A nanobody against a DUF4333 domain

A helix that mixes greasy side chains with acidic ones poses a chemical problem: a binder must cover the first kind without stripping water from the second and offering nothing in return. This was the surface presented by the target, a DUF4333 domain-containing protein from Micrococcaceae. Every structure and binding verdict here came from computation, not experiment.

Target sequence: MQAPITSTILAVAIAAAGGSYVLEDGINKAHLHNLTADVENCRLELTADFGFTGGHRTQAQASAEVAACKVSSGTLLTVRVAPGGYDYSITGTSVDLPGYTATMDTAAGGGIVIAPPAA

Starting nanobody: QVQLQESGGGLVQAGGSLRLTCALSERLTSNSYPGWFRQPPGKEREFVASLSSSGSRAHYTDSVKGRFTISRDNAENTLYLQMNSLKTEDTAVYYCAALRVLSGPGDDYEFYWGQGTQVTVSS

Folding the sequences together gives this model.
């Protein structure tokens, strides 16, 4: 299990959400860390699975693999496979972070992007 | 750098069983994934089976599901492939592999390969 991703993910979240948001928005930093870790850990498993099979998956195969990923309580992960079957994105949500999403997209370089609730 | 060495190959009649063993020179890291490939005569190397990092999930190519079982023993740094109900089309050189997921942008990985062990299934 990978634990030490807080600094990298916080930097991405700060760029996406701006500055010192964690003090005023009611965001539980532990829940955000768990959500981003859940997405990252599942990405590692899918990277290996895609690597063993030549980098190609159907949507059904990818969905089954994501459903098998171990995640924190309250986390839901979904996956979308791009046309051609080589690129994919994983999106995570958590009951503890209403309206937030954490998304990893291989076509966009694979970093995790945090999106706050829509206004 | 991990080194992999297969053993347990040989000649077996169709319907028989064989257990392949892969000795790893060191314990796999959490971002390394063990697996098996095979290369049938005149064909490209193809995926057979792989394990998740914890070893709790296994993936198989369709043609071996229900007949082959991948497992590992972390205390002995050993990977196994139990092959049951063997068919002549299972004849191939079998390779132990480790896939290491690389850090950084993208979806990068690299393979480490064993030398291969011959499995021949006669009718």
């Amino acid at each position: 299990m990978q634990a030490p991703i807080t600094s990298t993910i916080l930097a991405v979240a700060i760029a996406a959400a701006g500055g010192s948001y964690v003090l005023e928005d009611g965001i539980n930093k532990a829940h955000l860390h768990n959500l981003t870790a859940d997405v990252e850990n599942c990405r590692l498993e899918l990277t290996a699975d895609f690597g063993f099979t030549g980098g190609h998956r159907t949507q059904a195969q990818a969905s089954a693999e994501v459903a098998a990923c171990k995640v924190s309580s309250g986390t839901l992960l979904t996956v979308r496979v791009a046309p051609g079957g080589y690129d994919y994105s994983i999106t995570g949500t958590s009951v503890d972070l209403p309206g937030y999403t954490a998304t990893m997209d291989t076509a966009a370089g694979g970093g995790i992007v945090i999106a706050p609730p829509a206004a | 750098q991990v080194q992999l060495q297969e053993s347990g190959g040989g000649l077996v009649q169709a319907g028989g069983s064989l257990r392949l063993t892969c000795a790893l020179s060191e314990r796999l890291t959490s971002n390394s994934y063990p697996g098996w490939f095979r290369q049938p005569p005149g064909k490209e190397r193809e995926f057979v089976a792989s394990l998740s990092s914890s070893g709790s999930r296994a993936h198989y190519t369709d043609s071996v599901k229900g007949r082959f079982t991948i497992s590992r023993d972390n205390a002995e740094n050993t990977l196994y492939l139990q092959m049951n109900s063997l068919k002549t089309e299972d004849t191939a050189v079998y390779y132990c592999a480790a896939l290491r997921v690389l850090s950084g942008p993208g979806d990068d990985y690299e393979f480490y390969w064993g030398q291969g062990t011959q499995v021949t299934v006669s009718s």

Numbering ran sequentially along each chain rather than by an antibody scheme. Each variant was compared with the template, the best design up to that point. Replacements were always in the binder and came in pairs, so their separate effects could only be inferred.

The first variant changed R to S at position 57 in CDR2 and P to S at position 105 in CDR3. The arginine had rested on target A68, and the proline had grazed target R43 and G109. Predicted binding got worse. Both serines made only glancing contact, and the shorter side chain at 57 probably lacked reach.

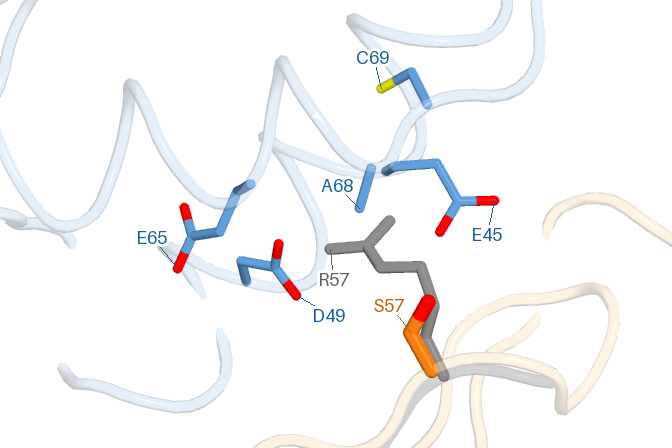
R to S at position 57 near target E45, D49, E65 and A68, with the old side chain gray, the new one orange and target residues blue. In every panel, a dashed line is a polar contact in that particular model; the text follows the consensus of the predictions, so the two can differ.

Next came Y to W at position 33 in CDR1, where tyrosine touched target E45, A48 and F52, and L to S at position 99 in CDR3, where leucine covered target A48, G51 and F52. Computed affinity fell sharply. No reliable complex emerged, perhaps because one side of this nonpolar patch was crowded and the other emptied.

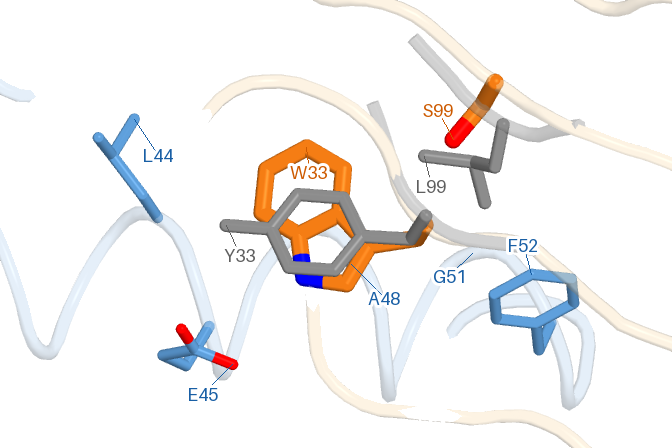
Y to W at position 33 and L to S at position 99, laid onto the earlier pose beside target E45, A48, G51 and F52.

S to A at position 53 replaced a CDR2 residue hydrogen-bonded to target E45, while L to I at position 99 revisited the leucine over target A48, G51 and F52. The prediction was a far worse binder, again without a trustworthy placement. Alanine lacks the hydroxyl, and isoleucine branches closer to the backbone, so either could have spoiled the fit.

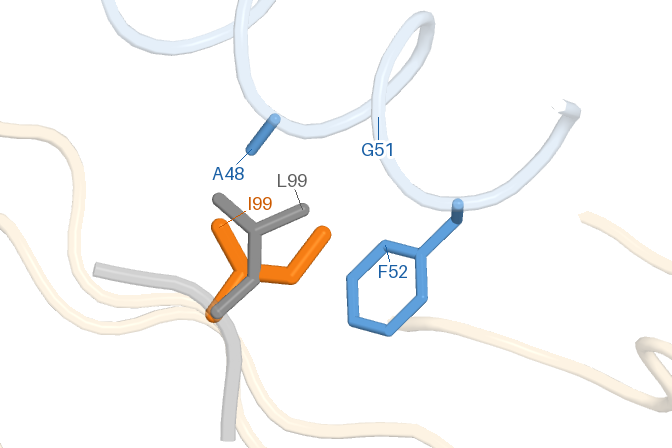
L to I at position 99, with target A48, G51 and F52.

Another variant carried H to R at position 59 in CDR2 and D to L at position 107 in CDR3. Histidine had hydrogen-bonded to target D49 and touched E65; aspartate had hydrogen-bonded to target T47 and touched T106. Modelled binding got better, and this became the template. Arginine formed a salt bridge with target E65. Leucine lay against target T47, plausibly cheaper to bury than a charge.

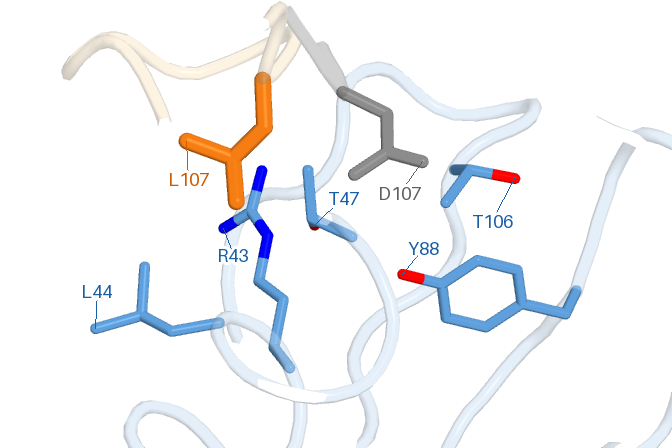
D to L at position 107, with target R43, T47, Y88 and T106.

Y to F at position 33, over target E45, A48 and F52, was paired with S to G at position 52, which skimmed target E45. Predicted affinity climbed, and both replacements entered the template. Phenylalanine added contact with target L44, while glycine still only brushed E45. Losing the hydroxyls may have let the ring settle closer.

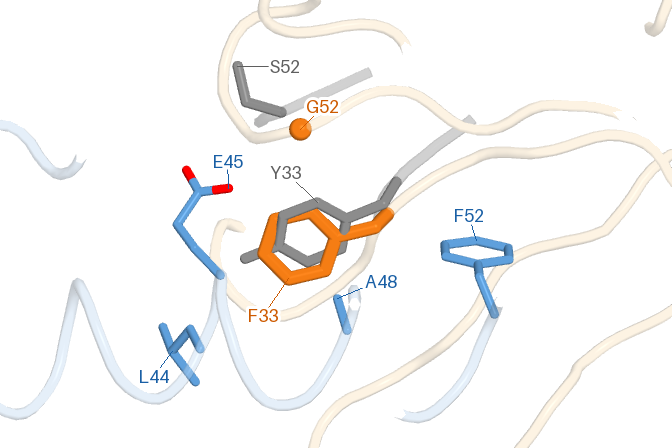
Y to F at position 33 and S to G at position 52, with target L44, E45, A48 and F52.

Then came L to D at position 107 and Y to L at position 109. In this template, the leucine met target T47, F50, Y88 and T106, and the CDR3 tyrosine lay on target T47 and G51. The result was a far worse predicted binder. Aspartate gained a salt bridge to target R43 and a hydrogen bond to T47 but left the aromatic residues, and L109 scarcely reached the helix. The polar gains apparently could not repay the lost packing.

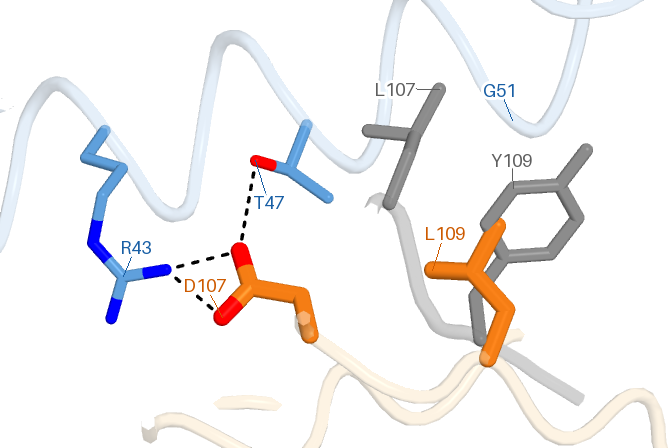
L to D at position 107 and Y to L at position 109 near target R43, T47 and G51, with the old binder laid onto the new pose.

R to H at position 59 came with L to R at position 102 in CDR3. R59 had formed salt bridges with target D49 and E65 while sitting near the target's own R57; L102 had bonded to target R43 through its backbone. Computed binding improved, giving a new template. Histidine regained its hydrogen bond to target D49, R102 kept the backbone bond, and binder R57 now touched target E45. Relief of charge repulsion may have helped, which hinted that the earlier gain had owed more to L107 than to R59.

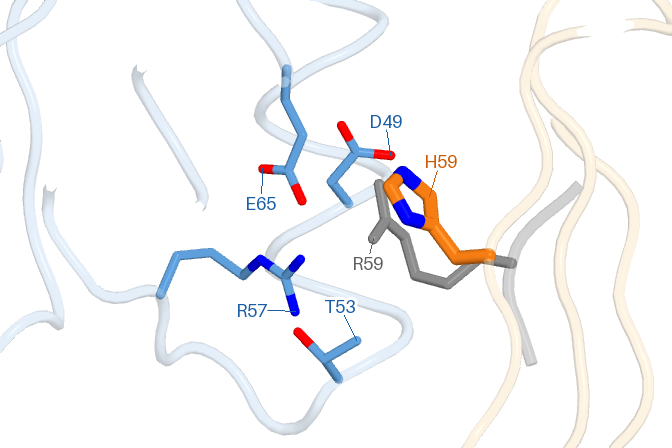
R to H at position 59, with target D49, T53, R57 and E65.

The next pair was F to W at position 33, against target L44, E45 and A48, and S to N at position 103, on the fringe of target R43. Modelled affinity dropped steeply. Tryptophan added target F52 and a hydrogen bond to E45, but asparagine found no lasting partner, and binder N31, R102 and L107 all lost contacts. The larger ring may have displaced its neighbours.

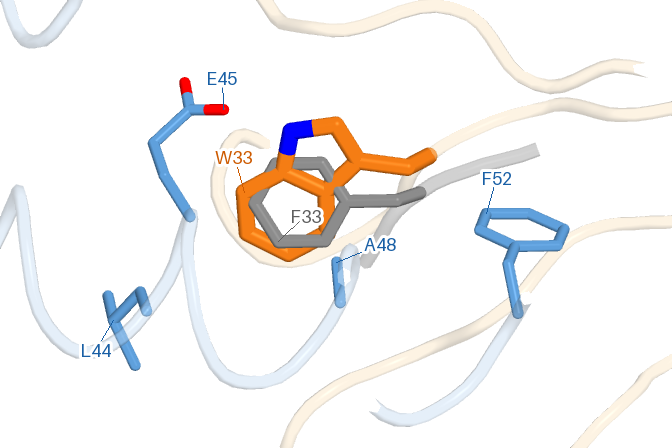
F to W at position 33, with target L44, E45, A48 and F52.

G to E at position 52, just touching target E45, accompanied P to V at position 105, resting on target G109. This gave a worse predicted binder. Valine kept the proline's contact, but glutamate sat near the like charges of target E45 and D49, and binder R57 lost its salt bridges to both. Repulsion was the likelier cause.

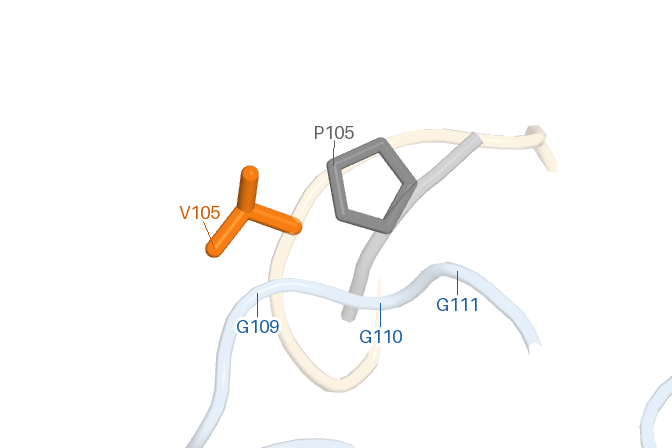
P to V at position 105, with target G109, G110 and G111.

R to E at position 57 was tried with R to Y at position 102. Binder R57 had formed salt bridges with target E45 and D49 and bonded to the E65 backbone; R102 had held target R43 by its backbone. Predicted binding got much worse. Glutamate merely grazed target A68, tyrosine lost the backbone bond, and binder H59 lost packing. The acidic patch probably rejected another negative charge.

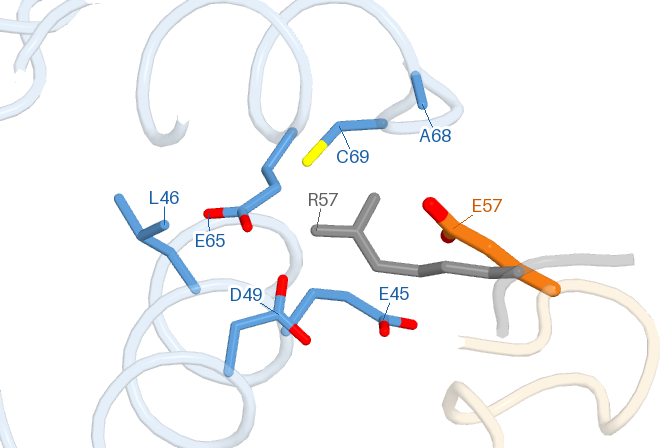
R to E at position 57, with target E45, D49, E65 and A68.

S to F at position 50, beside target F52, was combined with L to A at position 107, among target T47, F50, Y86 and Y88. Expected affinity slipped. The new CDR2 ring reached target A48 and D49 as well, but alanine retained only target Y88, and binder R57 shifted away from D49. The added ring apparently did not offset these losses.

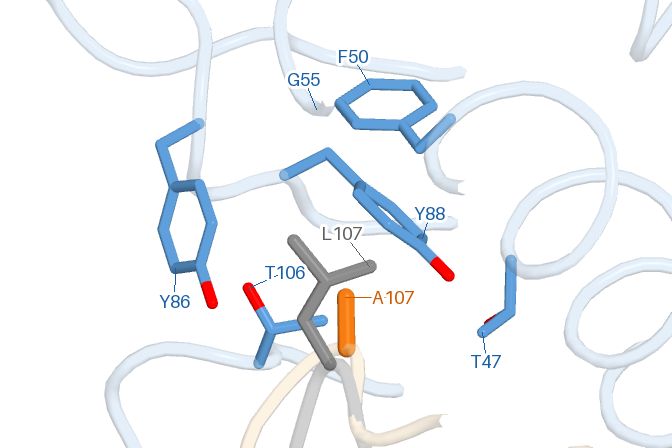
L to A at position 107, with target T47, F50, Y86 and Y88.

Next were H to Y at position 59, which hydrogen-bonded to target D49, and P to T at position 105, which touched target G109. The models gave a far worse binder. Tyrosine lay against target D49 and E65 without the hydrogen bond, threonine lost steady contact, and binder R57 lost its bridge to target E45. The bulkier ring may have disturbed this polar network.

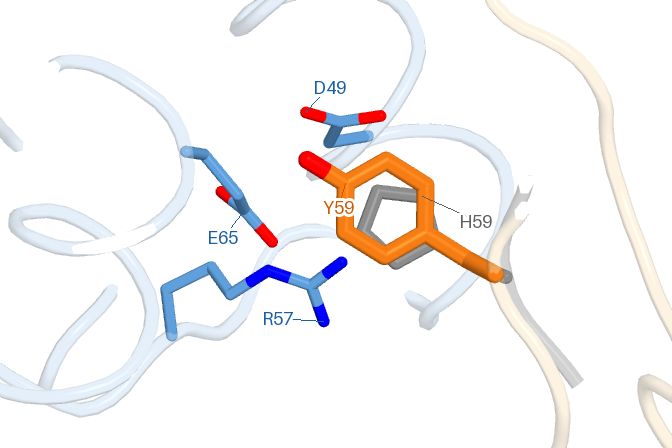
H to Y at position 59, with target D49, R57 and E65.

P to S at position 105, over target G109, was paired with Y to L at position 109, over target G51. Computed binding got far worse. Serine barely reached the target, leucine moved to target T47, and binder L107 and F111 lost contacts. Glycine leaves the helix backbone exposed, which a flat ring probably covers better than leucine.

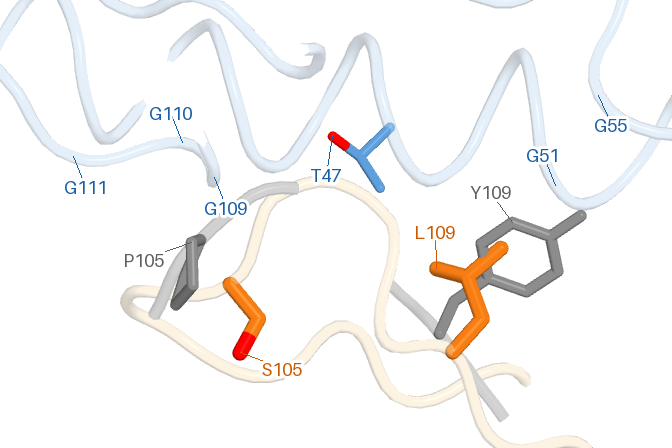
Y to L at position 109 and P to S at position 105, with target T47, G51 and G109.

G to Q at position 104, at the edge of target G109, came with F to V at position 111, on target G51 and F52. Predicted affinity fell a long way. Neither new CDR3 residue held a contact, and binder L107 slid from target T47 and F50 toward R43 and G110. Valine was probably too short, and losing glycine may have reshaped the loop.

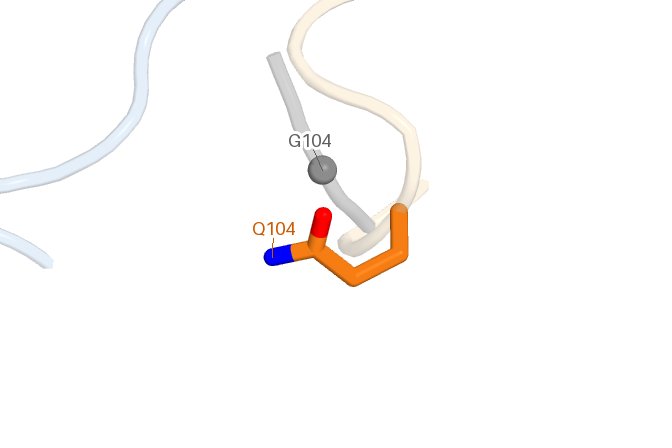
G to Q at position 104, with no target residue close enough to draw.

R to T at position 102, whose backbone bonded to target R43, was joined by G to Y at position 106, which skimmed target T106 and G109. The prediction was a much worse binder. Both positions lost steady contact, and binder V101 left target A48. A changed loop shape was plausible, though the contacts did not establish the cause.

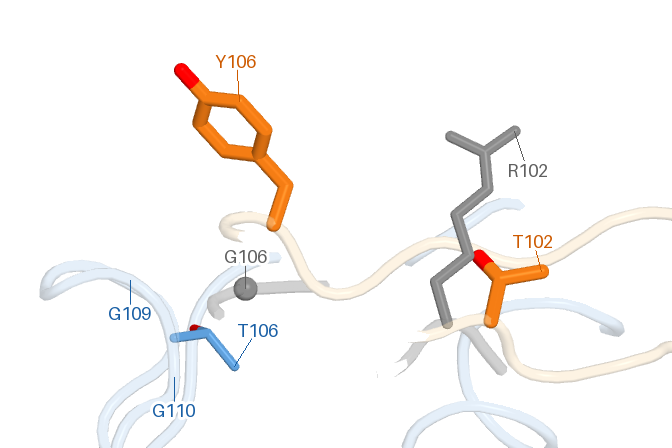
G to Y at position 106 and R to T at position 102, with target T106, G109 and G110.

F to Y at position 33, against target L44, E45 and A48, was tested with Y to L at position 109, on target G51. Modelled binding worsened greatly. Y33 kept those contacts and added target F52, leucine again favoured target T47, and binder N31, R57 and H59 lost contacts. All variants with L109 had fared badly, making it the stronger suspect.

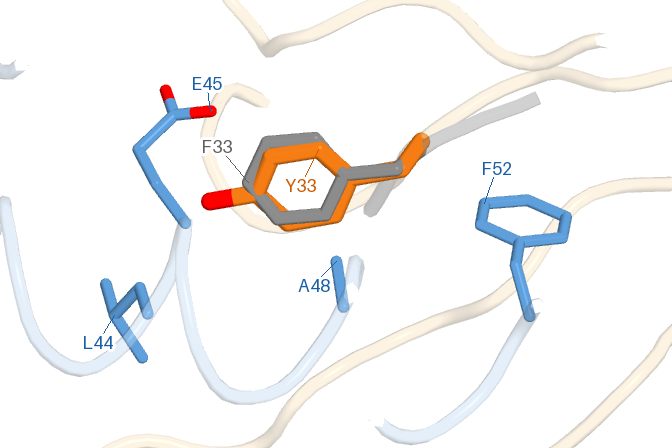
F to Y at position 33, with target L44, E45, A48 and F52.

The best design carried Y to F at position 33, S to G at position 52, L to R at position 102 and D to L at position 107. It was predicted to bind far better than the start, with a confidently modelled interface.

Final sequence: QVQLQESGGGLVQAGGSLRLTCALSERLTSNSFPGWFRQPPGKEREFVASLGSSGSRAHYTDSVKGRFTISRDNAENTLYLQMNSLKTEDTAVYYCAALRVRSGPGLDYEFYWGQGTQVTVSS

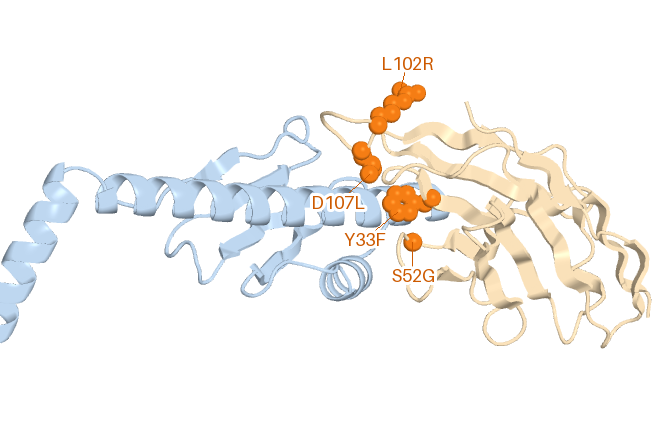
The final complex, with the target pale blue, the binder pale orange and side chains that differ from the start as orange spheres.

The predictions favoured close nonpolar cover of the target helix from L44 to F52. Binder F33, L99 and V101 lay along it, framework F37 and F47 met target F52, and the rings of binder Y109 and F111 covered target G51. Position 107 suited a hydrophobic side chain long enough to span target T47, F50, Y86 and Y88. The target's acidic E45, D49 and E65 were best served by a binder hydroxyl at 53, arginine at 57 and histidine at 59.

With the caution that no replacement was tested alone, the predictions argued against acids at binder positions 52, 57 and 107, tryptophan at 33, reshaping L99, shrinking the rings at 109 and 111, and replacing the CDR3 turn of G104, P105 and G106.